Biochemist: The target is the aspartate carbamoyltransferase regulatory chain from a Nitrososphaerales archaeon.

Target sequence: MSEEQLIVRRIKDGTVIDHCEPGSALKVLAALGIKEECKNLVTVAMNVPSKKLGKKDIVKIADRFLTQTEANRIALISPRATVNLIKDYKVIDKRKVELPDAFINIFKCPNPTCISNTNEPITPVILVARPEPPRLMCKYCSRFFDVGELVLT

Starting minibinder: DEDENKLKFKVTKDGTVILEFRNIKPNLKLIQPLIKEAIEEKKKSGKDEVFFEVEVPELKTFSVKFVKD

Predicted complex (target, then binder):
């Protein structure tokens, strides 16, 4: 089979995350916890023309249906993302991501001396101190920072 | 010869980059340079599309193979 037939296909069942900020697709995957041994077929399309955003990224995950809580993990990375649940090639649910009160084990504290960045088994927790524009605070060291300083775990 | 542990890249005529995989940990440090190489190869070749396939077995080794038309 020719590998030149690789295209972004409709999926029968699963999740399509549309309207991701351009360049954000891989960060989106990481925030969703897609790390090792993800058995699901993942398709990413980058730099796709978009009427809404000019350019966008799209993430498709076959045979996996994201919950609202899982979808909200990407709210700081792709705040305008639309999460589509697909069954039998049809959109059965369409959701917008929502900014949660906290991100648990998604981002690291940017303070290198924070106790959560040590060898101790401490799960990083990043709080949303102000939702618009987003202002973030580490639960442990109480330092404030902006979205641009975030590092994925 | 299955698609397991393979990362497939395609750069289309319109500049869209398509990435497909399973059983692989996505890693920005590994993938971003490969996307850049794919874009440059498209420019050099003059082809409308280019396709790469990369083997990433359990993060031990990383090699790039060109897949011919």
């Amino acid at each position: 089979m020719s590998e030149e037939q690789l295209i972004v296909r409709r999926i029968k069942d699963g999740t399509v995350i549309d309207h991701c900020e351009p360049g954000s697709a891989l960060k989106v995957l990481a925030a969703l916890g897609i790390k090792e041994e993800c058995k699901n077929l993942v398709t990413v399309a980058m730099n796709v023309p978009s009427k809404k955003l000019g350019k966008k990224d799209i993430v498709k995950i076959a045979d996996r249906f994201l919950t609202q809580t899982e979808a909200n993990r990407i709210a700081l990375i792709s705040p305008r993302a639309t999460v589509n649940l697909i069954k039998d090639y049809k959109v059965i649910d369409k959701r917008k991501v929502e900014l949660p009160d906290a991100f648990i084990n998604i981002f690291k504290c940017p303070n290198p001396t924070c106790i959560s960045n040590t060898n101790e088994p401490i799960t990083p927790v990043i709080l949303v101190a102000r939702p618009e524009p987003p202002r973030l605070m580490c639960k442990y060291c109480s330092r404030f920072f902006d979205v641009g300083e975030l590092v994925l775990t | 010869d299955e698609d397991e542990n393979k990362l497939k890249f395609k750069v289309t005529k319109d500049g869209t980059v398509i990435l497909e995989f399973r059983n692989i940990k996505p890693n920005l440090k590994l993938i971003q340079p490969l996307i850049k190489e794919a874009i440059e190869e498209k420019k050099k070749s003059g082809k409308d599309e280019v396709f790469f396939e990369v083997e990433v077995p359990e993060l031990k080794t990383f090699s790039v193979k060109f897949v011919k038309d």

Every structure and binding outcome we discuss is computed, not measured.

The first candidate is L19F/E20D. In the binder's second strand, Leu19 touches target Val44 and pairs with its backbone, while Glu20 rests against target Leu6 and Leu41. Does this make a better binder?

Structural biologist: No, a worse one, by prediction, with no reliable placement on the target. A bulkier ring or a shorter acid may disturb the strand pairing. The starting design remains the parent, our best so far.

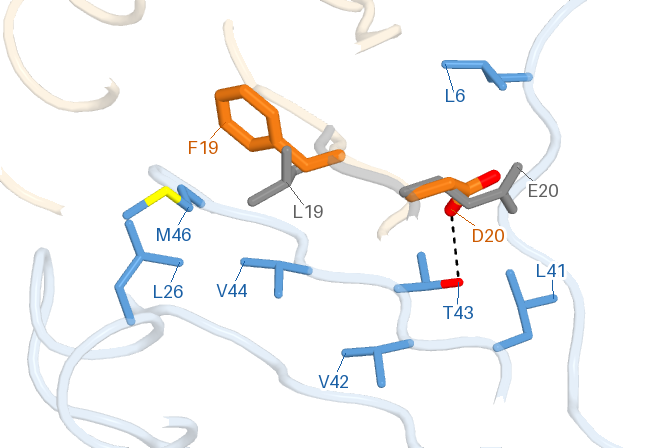
L19F/E20D near target Leu6, Leu41 and Val44, with old side chains gray, new ones orange and target residues blue. Each close-up shows one of several predicted models, with close polar atoms joined by dashes; the text goes by what most predictions agree on, which may be fewer bonds.

Biochemist: L19R/L28S changes that same leucine and Leu28, in the binder's helix, which touches target Leu26 and Lys27. How would it change the interaction?

Structural biologist: It would greatly weaken it in the model, leaving no convincing bound arrangement. Both substitutions put polar groups where leucines meet the target, probably sacrificing hydrophobic contact.

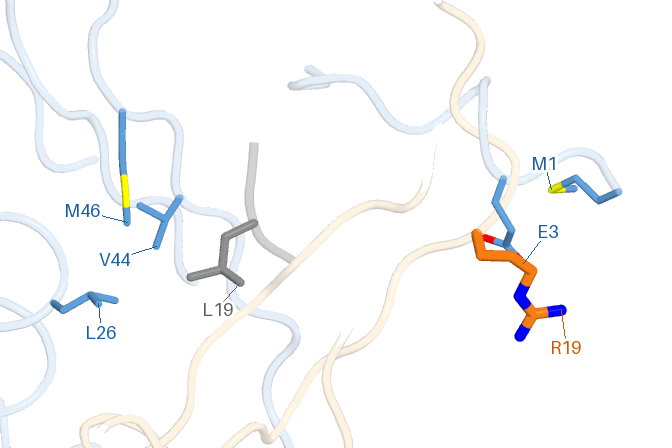
L19R laid onto the parent's pose, near target Val44 and Met46.

Biochemist: In R22Q/D69E, binder loop residue Arg22 lies against target Leu41, while terminal Asp69 has no lasting contact. Does the pair hurt or help?

Structural biologist: Neither, as predicted, so the parent stays. Gln22 touches target Asn40 and Leu41 and hydrogen-bonds to the Lys39 backbone; Glu69 remains uninvolved. Arginine's charge seems dispensable here.

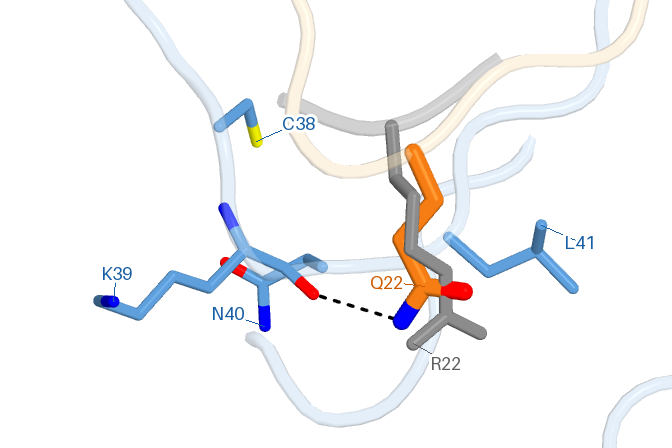
R22Q beside target Lys39, Asn40 and Leu41.

Biochemist: Binder Val17 pairs with the backbone of target Met46. Phe21 pairs with target Val42 and touches both it and Leu29. How does V17R/F21L look?

Structural biologist: Poor; predicted binding deteriorates. Both pairings survive and Arg17 touches Met46, but Leu21 misses Leu29. The binder shifts, losing hydrogen bonds to target Asn47 and Cys38. Leucine may underfill the ring's space, though the arginine could also contribute.

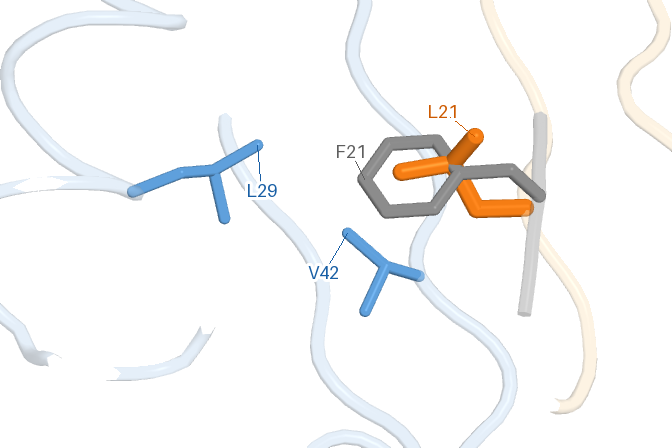
F21L with target Leu29 and Val42.

Biochemist: Binder Thr16, in strand two, hydrogen-bonds to the backbone of target Asn47; Glu53, in strand three, makes no steady contact. Does T16D/E53R improve things?

Structural biologist: No, it is predicted to bind worse. Asp16 gives up that bond and lies against target Val48, while Arg53 stays off the interface. A carboxylate beside a hydrophobic valine is a plausible cost.

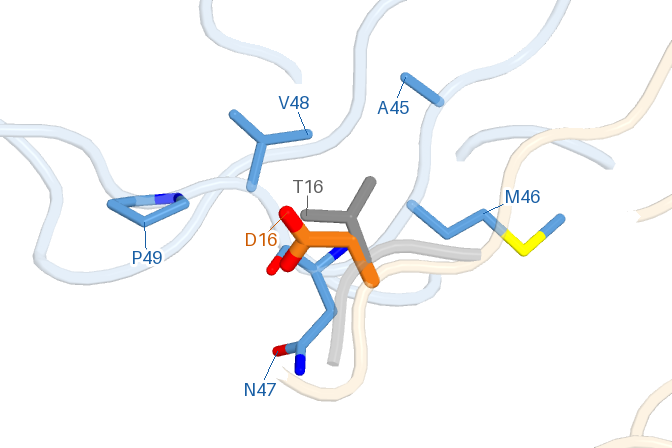
T16D near target Asn47 and Val48.

Biochemist: K10Y/T16L/P26F changes that threonine too. Lys10, in the binder's first strand, touches target Leu6, and loop residue Pro26 touches target Leu29 and Ile34. What would happen to the interaction?

Structural biologist: It would strengthen, the model says, and this becomes the parent. Tyr10 meets target Glu3 and Ile7, Leu16 meets Val48, and Phe26 spreads across Leu26, Leu29, Ile34 and Lys35. Burying more hydrophobic surface probably helps, though no substitution can claim sole credit. Leucine also forfeits the Asn47 bond, so that bond looks expendable.

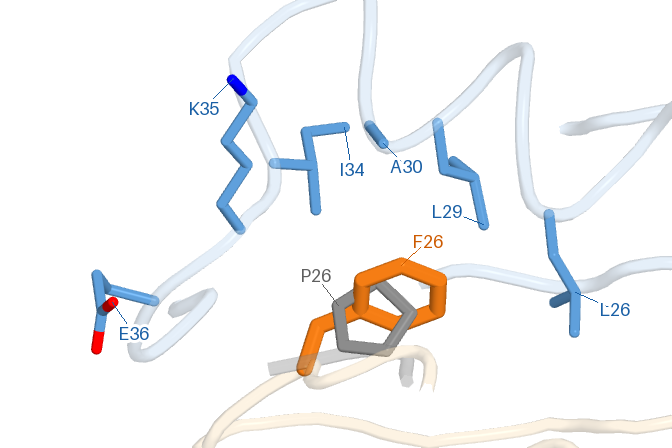
P26F among target Leu26, Leu29, Ile34 and Lys35.

Biochemist: Binder Glu20 now forms a salt bridge with target Arg9 and hydrogen-bonds to Thr43; both it and Arg22 touch target Leu41. Say whether E20K/R22I hurts or helps.

Structural biologist: Neither; computed binding is about the same, and the parent stands. Lys20 simply leans on Thr43, and Ile22 on target Asn40 and Leu41. Either the salt bridge is worth little, as exposed ones often are, or isoleucine compensates.

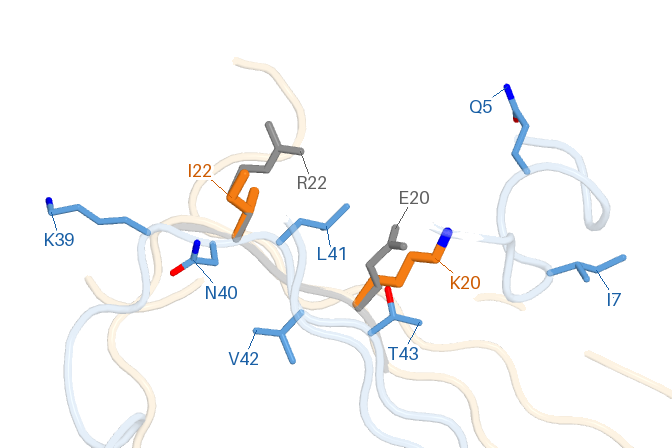
E20K/R22I by target Asn40, Leu41 and Thr43.

Biochemist: Binder Val17 and Leu19 pair with the backbones of target Met46 and Val44, and the valine also touches Met46. How does V17G/L19Q look?

Structural biologist: Very poor; predicted binding falls sharply, with no dependable docking. Flexible glycine tends to destabilize strands, and glutamine replaces a hydrophobic side chain, so the pairing probably loses its support.

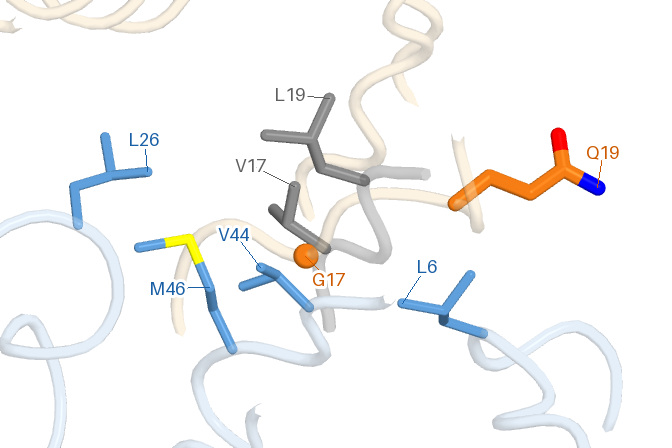
L19Q and V17G near target Val44 and Met46.

Biochemist: Binder Ile18, mid-strand, touches target Ile7, Val8 and Ala45. Phe21 sits against target Leu29 and Val42, and Arg22 against Leu41. Does I18R/F21Y/R22K make a better binder?

Structural biologist: No, a far worse one by prediction, without a credible bound structure. I suspect the charge introduced into Ile18's hydrophobic surroundings, but tyrosine's hydroxyl could matter too.

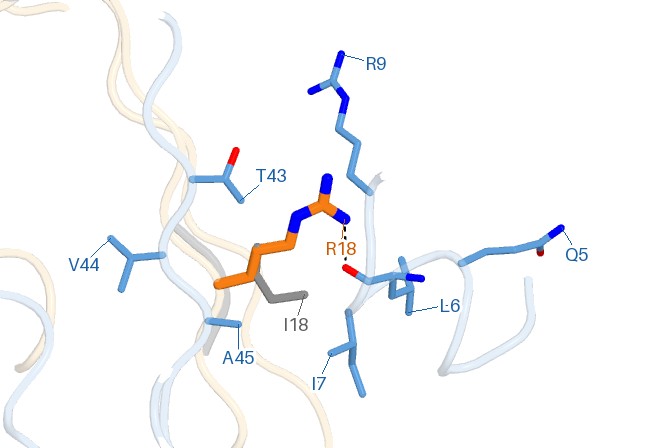
I18R near target Ile7, Arg9 and Ala45.

Biochemist: Both sites in R22K/I24M lie in the binder's loop. Arg22 touches target Leu41, and Ile24 only grazes target Glu36, Glu37 and Cys38. How would the interaction change?

Structural biologist: It is expected to strengthen, making this the parent. Lys22 keeps the Leu41 contact, while Met24 settles against Cys38 and forms a backbone hydrogen bond with it. Binder Gln32 also reaches target Leu26. Unbranched methionine may let the loops fit together more closely, although its effect isn't isolated.

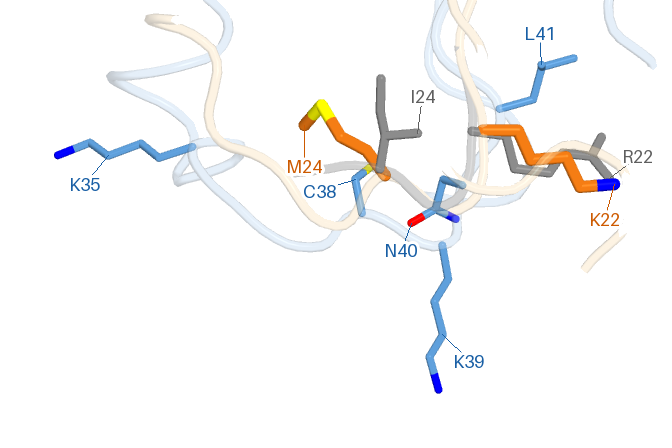
I24M and R22K by target Cys38 and Leu41.

Biochemist: Binder Phe21 touches and pairs with target Val42; Leu34 in the binder's helix and Thr61 in a loop have no steady contacts. Does F21Y/L34I/T61I hurt or help?

Structural biologist: It hurts badly in the prediction. Tyr21 keeps Val42 and touches target Leu29, and neither isoleucine engages the target. However, binder Met24 loses its bond to Cys38, and Gln32 leaves target Leu26. The hydroxyl may suit this hydrophobic spot poorly, or the isoleucines may disturb the binder's fold.

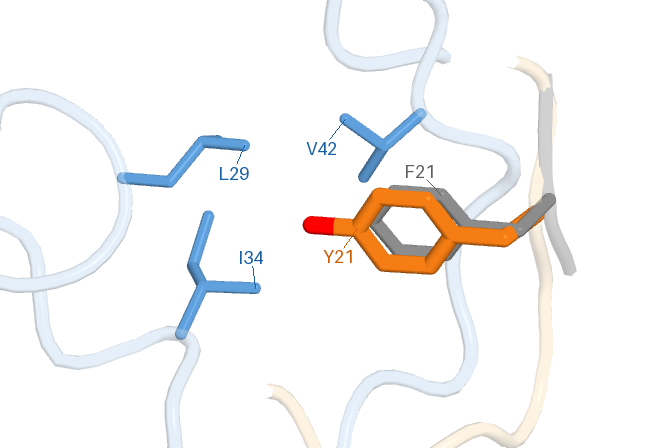
F21Y among target Leu29, Ile34 and Val42.

Biochemist: Binder Lys8, in strand one, has no consistent target contact, and loop residue Asn27 just brushes target Lys35 and Glu36. How does K8F/N27D look?

Structural biologist: Promising: predicted binding improves, and we have a new parent. Phe8 makes no steady contact, and Asp27 sits near the like-charged Glu36, so their own contacts don't explain it. Binder Asn23 gains a backbone bond to target Lys39, and Met24 reaches Lys35, perhaps reflecting a better-seated loop.

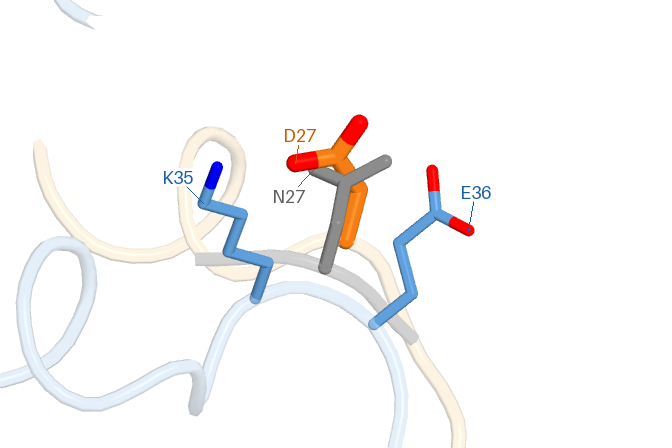
N27D beside target Lys35 and Glu36.

Biochemist: Binder Phe21 still lies on target Val42, and Gln32, in the helix, on target Leu26. Does F21Y/Q32E improve the binder?

Structural biologist: No, modelled binding is worse. Tyr21 keeps the Val42 contacts, but Glu32 hardly reaches Leu26. Binder Asn23 loses its Lys39 bond, and Met24 leaves target Ile34 and Glu36. Either substitution might be unsettling that loop.

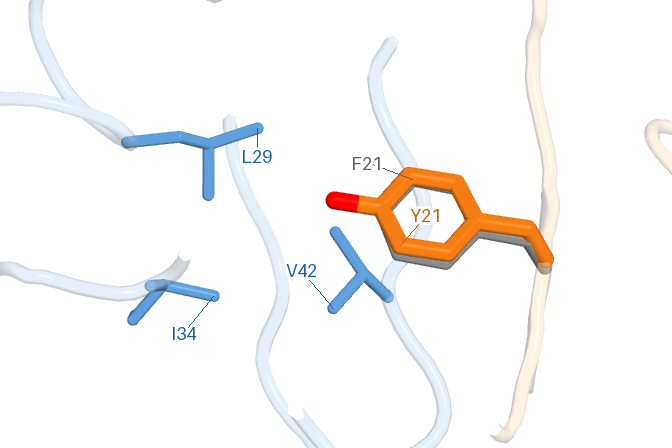
F21Y with target Leu29, Ile34 and Val42.

Biochemist: E20Q/F21Y changes that phenylalanine and binder Glu20, which bridges to target Arg9, hydrogen-bonds to Thr43 and touches Leu41. How would it affect the interaction?

Structural biologist: It would weaken it, according to the model. Gln20 keeps Thr43 and Leu41 and adds target Leu6, but loses the salt bridge. Tyr21 holds Val42, yet the binder's loop again loses target Lys39 and Ile34. Since an earlier candidate tolerates losing the bridge, tyrosine is the likelier cause.

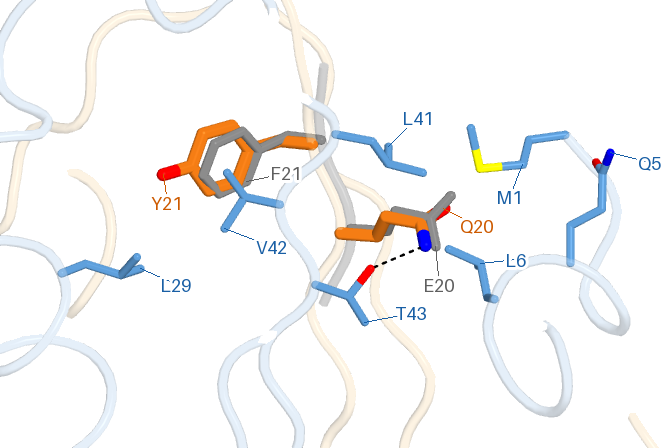
E20Q/F21Y near target Leu41, Val42 and Thr43.

Biochemist: Binder Tyr10 touches target Glu3 and Leu6. Met24 lies along target Ile34 through Cys38, pairing with the Cys38 backbone. Say whether Y10F/M24I hurts or helps.

Structural biologist: It hurts, by prediction. Phe10 touches target Ile7 instead, and Ile24 retains only Cys38. The Lys39 bond goes, as do binder Leu28's contacts with target Leu26 and Ala30. Branched isoleucine probably can't follow the target loop as methionine does, though losing tyrosine's hydroxyl may count too.

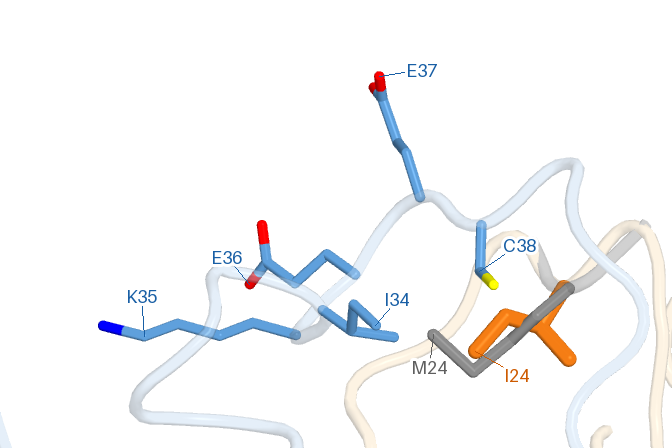
M24I along target Ile34 through Cys38.

Biochemist: Binder Gln32 touches target Leu26, while Ser63 and Val64, in the binder's fourth strand, make no lasting contact. How does Q32E/S63T/V64F look?

Structural biologist: Unremarkable, with predicted binding essentially unchanged, so the parent stays. Glu32 only skims Leu26, and Thr63 and Phe64 remain uninvolved. The glutamine's contact seems minor, which points toward tyrosine as the problem in F21Y/Q32E.

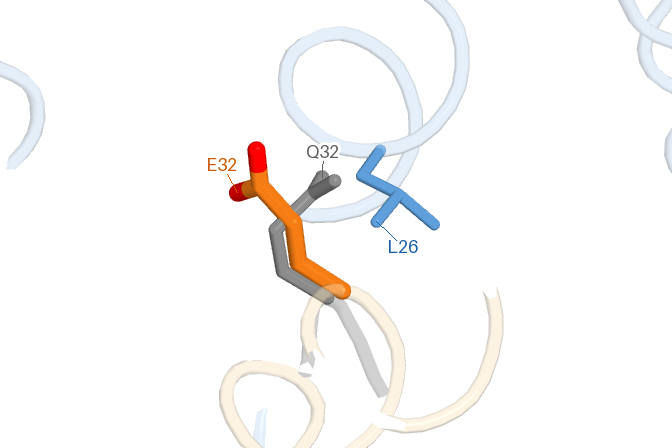
Q32E beside target Leu26.

Biochemist: F21Y/P33R/V50L changes binder Phe21, on target Val42, plus Pro33 in the helix and Val50 in strand three, neither steadily touching the target. Does it make a better binder?

Structural biologist: No, a worse one, as computed. Tyr21 keeps Val42, and Arg33 and Leu50 stay off the target. Binder Phe26 gains target Leu26, Leu29 and Ala30, but Asn23 loses Lys39, and Met24 loses Ile34 and Lys35. The recurring pattern suggests that the hydroxyl displaces the neighboring loop, although F21Y never appears alone.

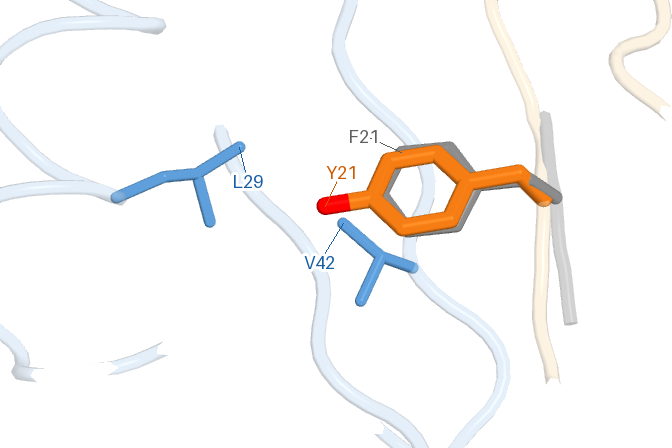
F21Y with target Leu29 and Val42.

Biochemist: Which design is best overall?

Structural biologist: The current parent, carrying K8F/K10Y/T16L/R22K/I24M/P26F/N27D. It is predicted to bind far better than the start, with a confidently modelled interface.

Final sequence: DEDENKLFFYVTKDGLVILEFKNMKFDLKLIQPLIKEAIEEKKKSGKDEVFFEVEVPELKTFSVKFVKD

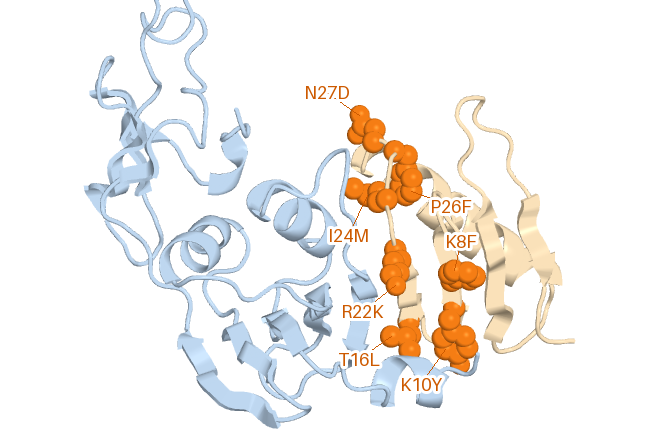
The final complex, with the target pale blue, the binder pale orange and side chains that differ from the start as orange spheres.

Biochemist: So what does this target want from a binder?

Structural biologist: The predictions favor an extended sheet, with binder Val17, Leu19 and Phe21 pairing against target Met46, Val44 and Val42. That strand does best with hydrophobic side chains at 16 through 19, including leucine by target Val48 and isoleucine against Leu6, Ile7 and Ala45, and with phenylalanine at 21. Binder Tyr10 covers target Glu3 and Leu6 alongside.

They also favor a close-fitting binder loop, with flexible methionine at 24, aromatic Phe26, and backbone bonds to target Glu36, Cys38 and Lys39. In the binder's helix, hydrophobic Leu28, Ile31 and Ile35 gather around target Leu26. Phe8 and Asp27 arrive with a predicted gain, but their roles are unclear. Binder positions 20, 22 and 32 appear more forgiving.

The things to avoid, judging from combined substitutions, are charged or polar side chains or glycine at binder positions 16 through 19, an aromatic ring at 19, serine at 28, a return to isoleucine at 24, and leucine or tyrosine at 21.